Scientist: The binder covers a patch of strands, loops and helix edges, rich in aromatic side chains, on a DUF3168 domain-containing protein.

The target is MGKVNVSDVYACIHSTLRQDPEIFAMLGLAADVSPEDLATKIQKRKKPQDFVQHNLPLITFYKNPGARGENYLEYRFIVDFDIYTQDDVELAVNIADRICQIFDDHYFWMPKGSVLKGEYVTGAEDDIDLENTYKYFTQICFTIGIDEYKEVF

The starting minibinder is MILTAEEFLEDLAERIAKKFGLSEEEKEELAKRAMAVFDEVKDNGESLAVIALIYEYKRKLAKR

Co-folded model of the target and the binder:
């Protein structure tokens, strides 16, 4: 029985976001941004509220618990993308819309060769206990093939 | 690296052909079969179609 490589999933999602010129424009990032500056704008984990407040606009994402799909050769899970802005509702929604455009009904080869498919689930405004901070989340369901499928490649 | 279903299936066929030394005719047949399976189940099980196709092809190669 094969294993899902969560770090490979996170790398694939992060790489896809950092290669998108529209995401970069909305985050105010230059194409040659340093790794240190990029880390203040796209984060592969939940972040404390004081980090959020000091690094707006910000995208964070993290995987939720998953399960086997409808056949045993696939694994399905939801990734939450949390978008935080400085009371800029339109910017937050535009970033969320672009994330959905990138991942919904699209296929990706992960760095170590497995396939990833994304499907939009939902999105909405979310509560946040910070002044002058707006939060919008979007959820993408990802399906990944397990190790047996990888042996073909 | 962002692929539609059609682009993914074509790339998959190419990768399988390269790994197992398939002729261009065998590759094109694989791609056509993959597309046919995908079209049949597209609205209700796109990932299932892809996984089932890969699994079926693994069985065919095991018989070679």
């Amino acid at each position: 029985m094969g294993k899902v490589n969560v770090s490979d999933v996170y790398a694939c999602i992060h790489s896809t976001l950092r290669q998108d010129p529209e995401i970069f424009a909305m985050l105010g990032l230059a194409a040659d941004v340093s790794p240190e500056d990029l880390a203040t704008k796209i984060q592969k984990r939940k972040k404390p509220q004081d980090f959020v407040q000091h690094n707006l606009p910000l995208i964070t994402f993290y995987k939720n618990p998953g399960a086997r799909g409808e056949n045993y050769l696939e694994y399905r899970f939801i990734v939450d993308f949390d978008i935080y802005t400085q009371d800029d509702v339109e910017l937050a929604v535009n970033i969320a819309d672009r994330i959905c455009q990138i991942f919904d009904d699209h296929y990706f080869w992960m760095p170590k060769g497995s396939v990833l498919k994304g499907e939009y689930v939902t999105g909405a405004e979310d509560d946040i206990d910070l002044e002058n901070t707006y939060k919008y989340f979007t959820q993408i369901c990802f399906t990944i093939g397990i190790d047996e499928y990888k042996e073909v490649f | 690296m962002i692929l539609t279903a059609e682009e993914f299936l074509e790339d998959l066929a190419e990768r399988i052909a390269k790994k197992f030394g398939l002729s261009e005719e065998e590759k094109e047949e694989l791609a056509k079969r993959a597309m046919a399976v995908f079209d049949e189940v597209k609205d209700n099980g796109e990932s299932l179609a892809v996984i089932a196709l890969i699994y079926e092809y693994k069985r065919k190669l095991a018989k070679r």

Colleague: Every structure and binding outcome here is a computer prediction, not a measurement. The binder ends at residue 64, so higher numbers always belong to the target.

Scientist: The first step is L12M/R15K/F38L. L12 and R15, in helix 1, lie against W109 and F153, while F38 in helix 2 grazes Y107. How do you rate it?

Colleague: Harmful, by prediction, so the start remains the baseline. No reliable placement emerges. Lysine lacks arginine's flat guanidinium group, which may suit those rings.

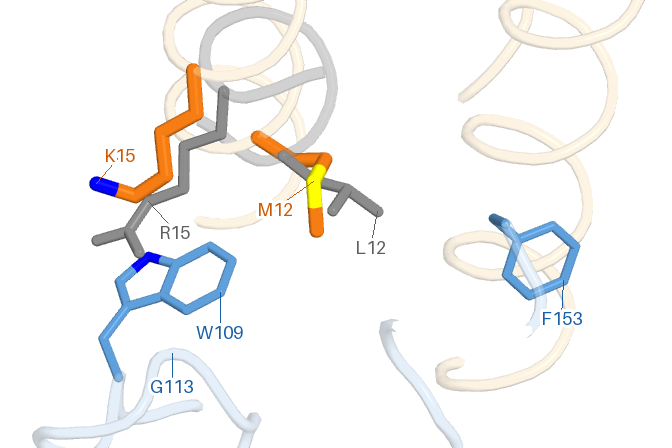
L12M and R15K near target W109 and F153, with old side chains gray, new ones orange and target residues blue. In every panel, a dashed line is a polar contact in that particular model; the text follows the consensus of the predictions, so the two can differ.

Scientist: Next is L3W/F8I/I16A. Loop residue L3 touches Y107 and hydrogen-bonds to it backbone to backbone. In helix 1, F8 meets Y107, W109 and V115, and I16 meets V152. Does the binder become less sticky?

Colleague: Yes, far less in the model, with no dependable pose. Shrinking F8 and I16 could strip away hydrophobic contact, though tryptophan may also be responsible.

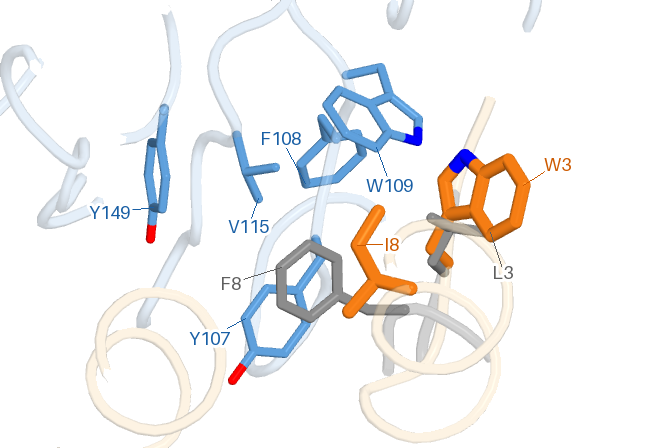
L3W and F8I near target Y107, W109 and V115.

Scientist: Does D11Y/L48W/I54Y bind more strongly than the baseline? D11 hydrogen-bonds to W109. In helix 3, L48 touches N71, and I54 touches Y149 and V152.

Colleague: No, predicted binding weakens sharply, and the placement is uncertain. Three bulky rings may crowd the interface.

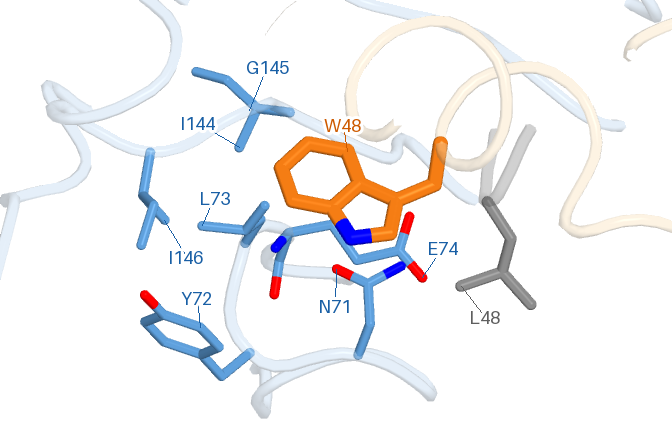
L48W laid onto the earlier pose, near target N71, L73 and E74.

Scientist: What does M1S/I16F/F20Q do to affinity? M1 brushes Y107, F108 and W109, I16 meets V152, and F20 has no lasting contact.

Colleague: Predicted affinity holds steady, so the baseline stays. F16 still meets V152, while S1 and Q20 contribute little contact, which probably explains the tolerance.

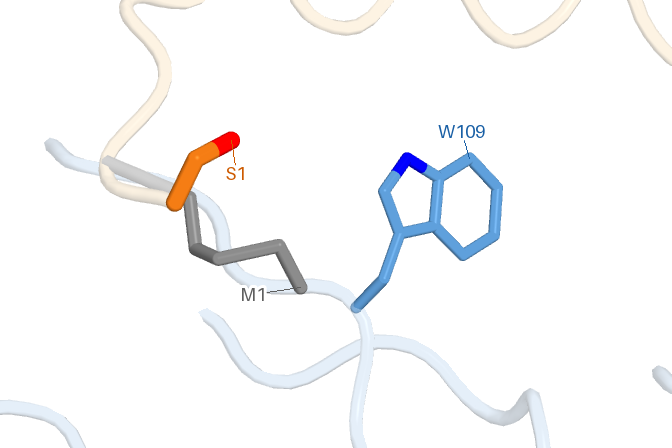
M1S near target W109.

Scientist: Does L3E/L12Y damage the interface? These leucines sit against Y107, and against W109 and F153, respectively.

Colleague: Yes, modelled binding suffers badly, without a trustworthy pose. Both mutations bring polar groups to aromatic surfaces, a plausible cost.

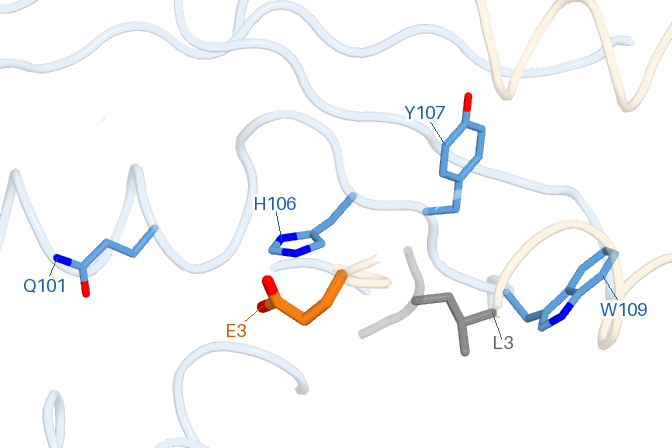
L3E laid onto the earlier pose, near target H106, Y107 and W109.

Scientist: Is A5Y/R15Y/I54Y a gain or a loss? A5 skims Y107, R15 lies along W109 and F153, and I54 meets Y149 and V152.

Colleague: A large predicted loss, with no settled placement. I54Y has now featured in two large losses, though never alone.

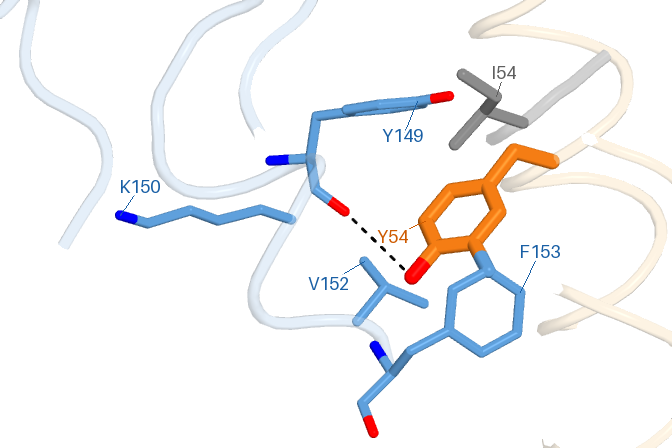
I54Y near target Y149, V152 and F153.

Scientist: Rate I2R/L3W/L48S. I2, in the opening loop, touches the target's T16, H106 and F108. L3 meets Y107, and L48 meets N71.

Colleague: Very harmful, the model suggests, and it finds no convincing pose. Replacing I2 and L48 with polar residues may weaken both ends of the contact patch, and L3W is again a suspect.

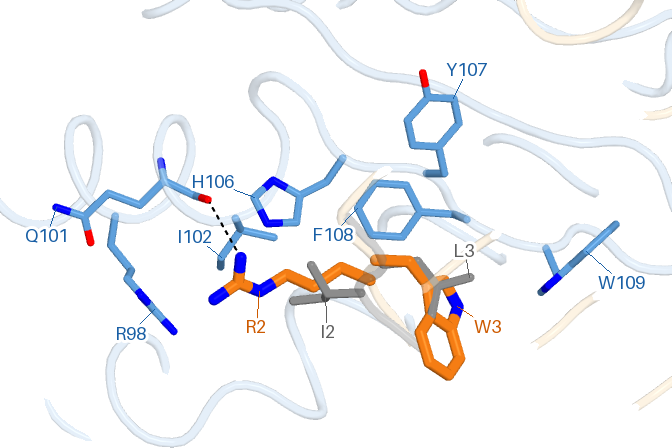
I2R and L3W near target H106, Y107 and F108.

Scientist: With D11N/E46V, is the binder less sticky? D11 bonds to W109. E46, in helix 3, forms a salt bridge with K117 but sits near the negative D105.

Colleague: No, it is predicted to be equally sticky, and the baseline stands. N11 keeps the hydrogen bond, V46 touches Y107, and L12 loses F153. Giving up both an attraction and a repulsion may roughly cancel.

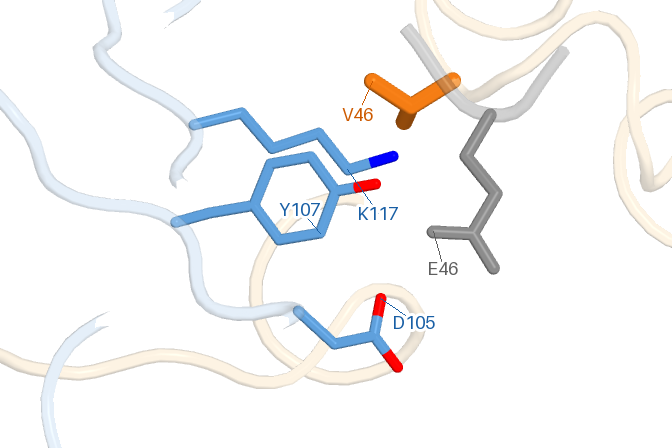
E46V near target D105, Y107 and K117.

Scientist: Does L3N/L12D/K58L strengthen binding? The leucines contact Y107, W109 and F153, and K58 in helix 3 pairs with E151.

Colleague: No, computed binding is much weaker, and no pose is credible. Two hydrophobic side chains turn polar and a salt-bridge partner disappears, so several causes are possible.

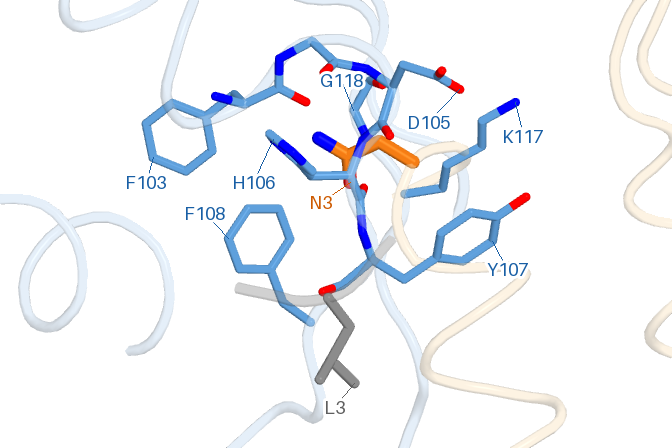
L3N laid onto the earlier pose, near target H106, Y107 and F108.

Scientist: What does D11S/R15Y do to affinity? Both original residues touch W109, D11 with a hydrogen bond, and R15 also reaches F153.

Colleague: It lowers predicted affinity and leaves the placement unresolved. Every variant replacing R15 has lost ground, hinting that arginine suits these rings.

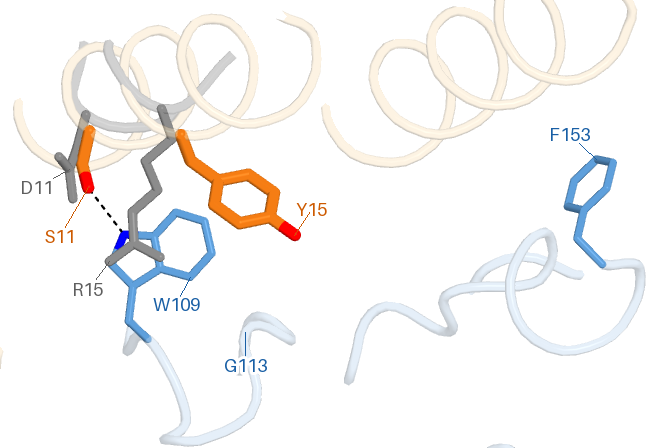
R15Y and D11S near target W109 and F153.

Scientist: Does I2P/F20H damage the interface? I2 contacts the target's T16, H106 and F108, while F20 makes no persistent contact.

Colleague: No, predicted binding benefits, and this becomes the baseline. P2 keeps H106 and F108, H20 grazes V152, and the binder's K19 loses V152. Those contacts hardly explain the gain, though proline might stiffen the loop beside L3's backbone bond.

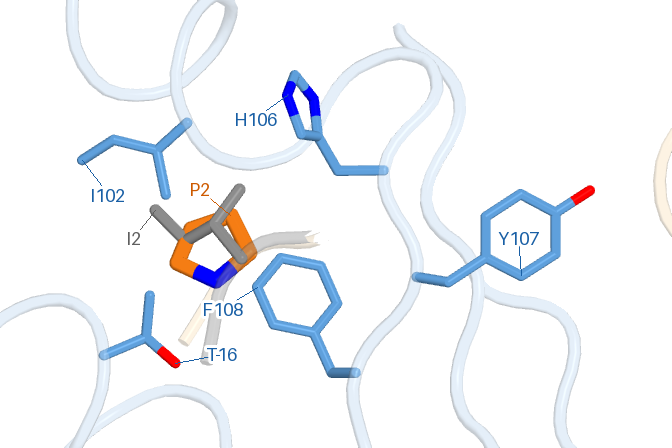
I2P near target T16, H106 and F108.

Scientist: Is I16L/I54V a gain or a loss? Both isoleucines touch V152, and I54 also touches Y149.

Colleague: A wash in the model, so neither is kept. L16 retains V152, while the shorter V54 loses steady contact. I54's contacts seem dispensable in this pose.

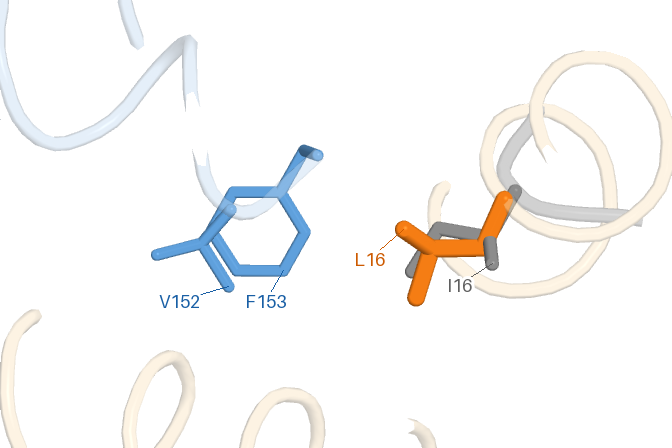
I16L near target V152 and F153.

Scientist: Rate L12F/S47Y. L12 meets W109 and F153. S47, in helix 3, originally bonded to E74 but has no stable contact in this baseline.

Colleague: Most likely neutral, by prediction, and not kept. The binder shifts, with F12 retaining both partners and Y47 reaching E74, V115, I144 and G145. F38 gains Y107, while D11 stops resting against W109. Extra contact need not mean improvement.

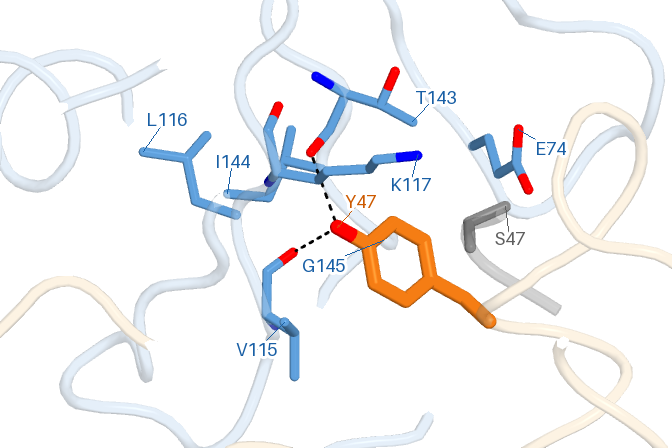
S47Y near target E74, V115 and G145, with the old binder laid onto the new pose.

Scientist: Does M1S/S47L make it less sticky? M1 brushes Y107 and F108, and S47 has no regular partner.

Colleague: No, equally sticky in the model, so the baseline holds. S1 remains peripheral, and L47 settles against E74, a charged residue that probably offers leucine little.

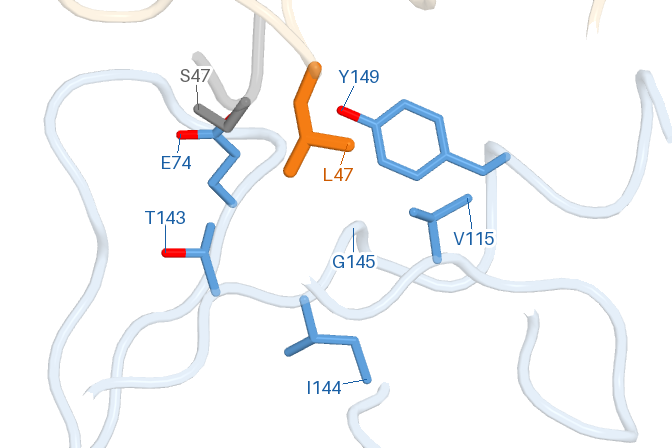
S47L near target E74, V115 and Y149, with the old binder laid onto the new pose.

Scientist: Does D11S/I16F/S47L bind more strongly than the baseline? D11 bonds to and rests against W109, I16 meets V152, and S47 lacks a steady partner.

Colleague: Yes, predicted binding is far stronger, making this the baseline. The pose shifts: L47 nestles against Y107, V115 and Y149, with a backbone hydrogen bond to Y149. F16 meets F153, and S11 keeps the W109 bond. F8 and L12 gain Y149 and R15 gains V152, although L3 loses its packing against Y107.

Each mutation appeared earlier in other company without a gain. Together they may allow a hydrophobic cluster to close around Y149, so none earns the credit alone.

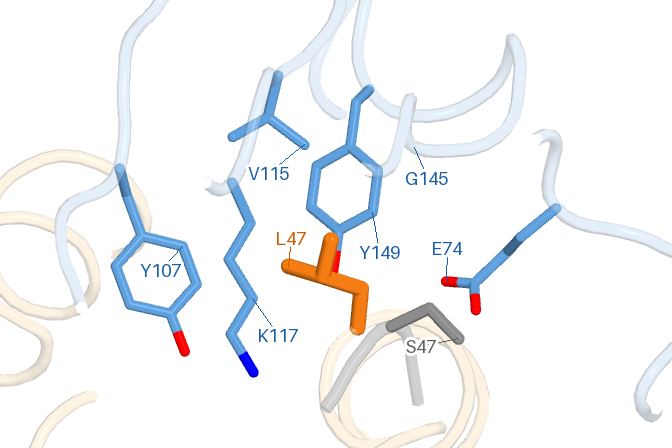
S47L near target Y107, V115 and Y149, with the old binder laid onto the new pose.

Scientist: What does F8L/L48A do to affinity? F8 now touches Y107, W109, V115 and Y149, and L48 touches N71, L73, E74 and I146.

Colleague: It lowers predicted affinity. L8 no longer reaches Y149, and A48 loses I146. L12 also loses Y149, and H20 loses a hydrogen bond to F153's backbone. New backbone bonds to E74 apparently cannot offset the smaller side chains.

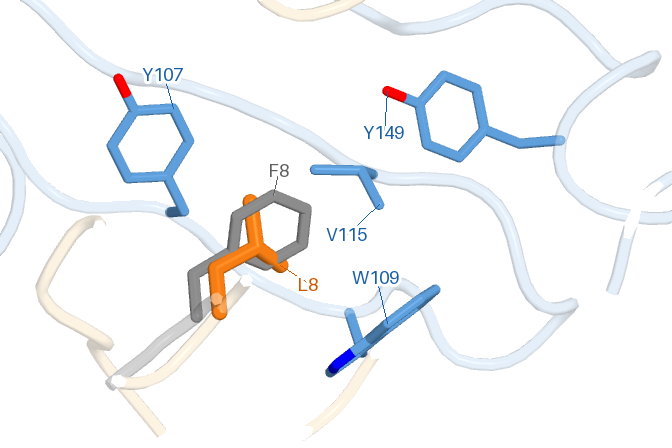
F8L near target Y107, W109, V115 and Y149.

Scientist: Does H20I/F38L damage the interface? H20 has that backbone bond to F153, and F38 rests against Y107.

Colleague: Yes, modelled binding suffers greatly. Neither replacement holds a contact, and F8 and L12 both lose Y149. Isoleucine's side chain cannot hydrogen-bond and leucine has less reach than phenylalanine, so either could loosen the fit.

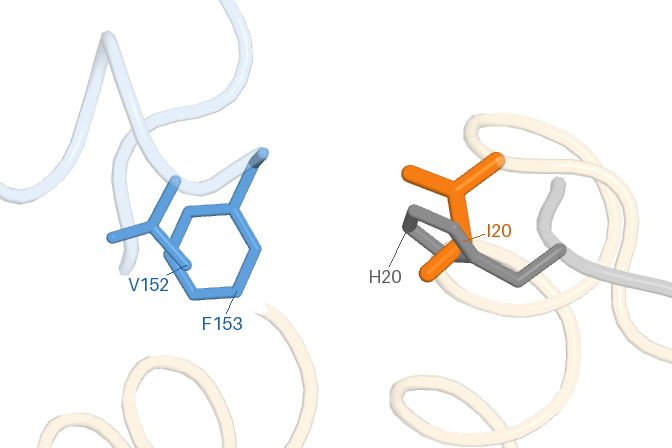
H20I near target V152 and F153.

Scientist: Is L12M/N44K/Y55K a gain or a loss? L12 meets W109 and Y149, loop residue N44 skims R76, and Y55 in helix 3 touches and hydrogen-bonds to E148.

Colleague: A predicted loss, so the baseline stays. M12 trades Y149 for F153, K44 has no lasting contact, and K55 forms a salt bridge with E148. L47 loses V115 and H20 loses its bond, perhaps outweighing the new charge pair.

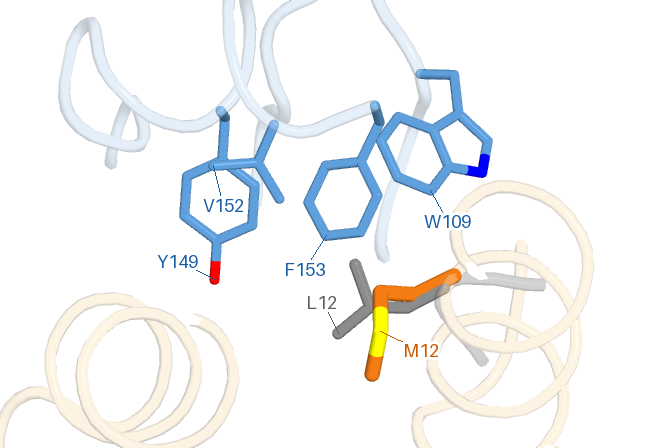
L12M near target W109, Y149 and F153.

Scientist: Which design comes out best overall?

Colleague: The one carrying I2P/D11S/I16F/F20H/S47L, predicted to bind far better than the start, with a confidently modelled interface.

Its sequence is MPLTAEEFLESLAERFAKKHGLSEEEKEELAKRAMAVFDEVKDNGELLAVIALIYEYKRKLAKR

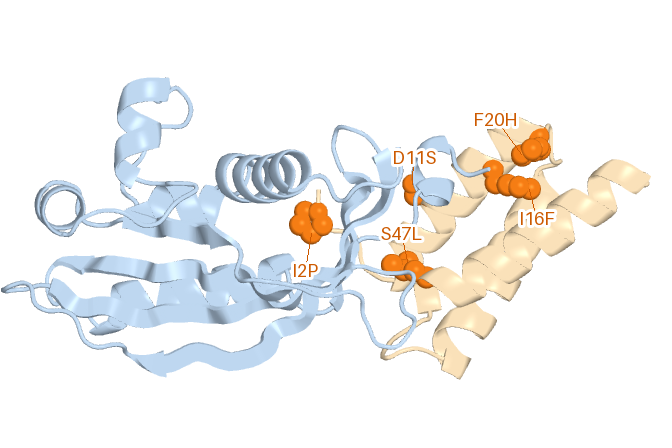
The final complex, with the target pale blue, the binder pale orange and side chains that differ from the start as orange spheres.

Scientist: So what does this target want from a binder?

Colleague: The predictions favor hydrophobic cover over the target's Y107, W109, V115 and Y149, supplied by the binder's F8, L12, F38 and L47. They favor F16 against F153, leucine at 48 reaching I146, and proline at 2 beside H106 and F108. Around that core, they favor L3's backbone bond to Y107, a small hydrogen-bonding residue at 11 and arginine at 15 by W109, histidine at 20 bonding to F153's backbone, and tyrosine at 55 by E148.

They disfavor variants that replace L3 or R15, shrink F8, F38 or L48, put polar groups at 12, or put tyrosine at 54. Because the mutations always come in groups, these preferences are inferences about combinations, and a substitution that adds nothing in one setting may belong in another.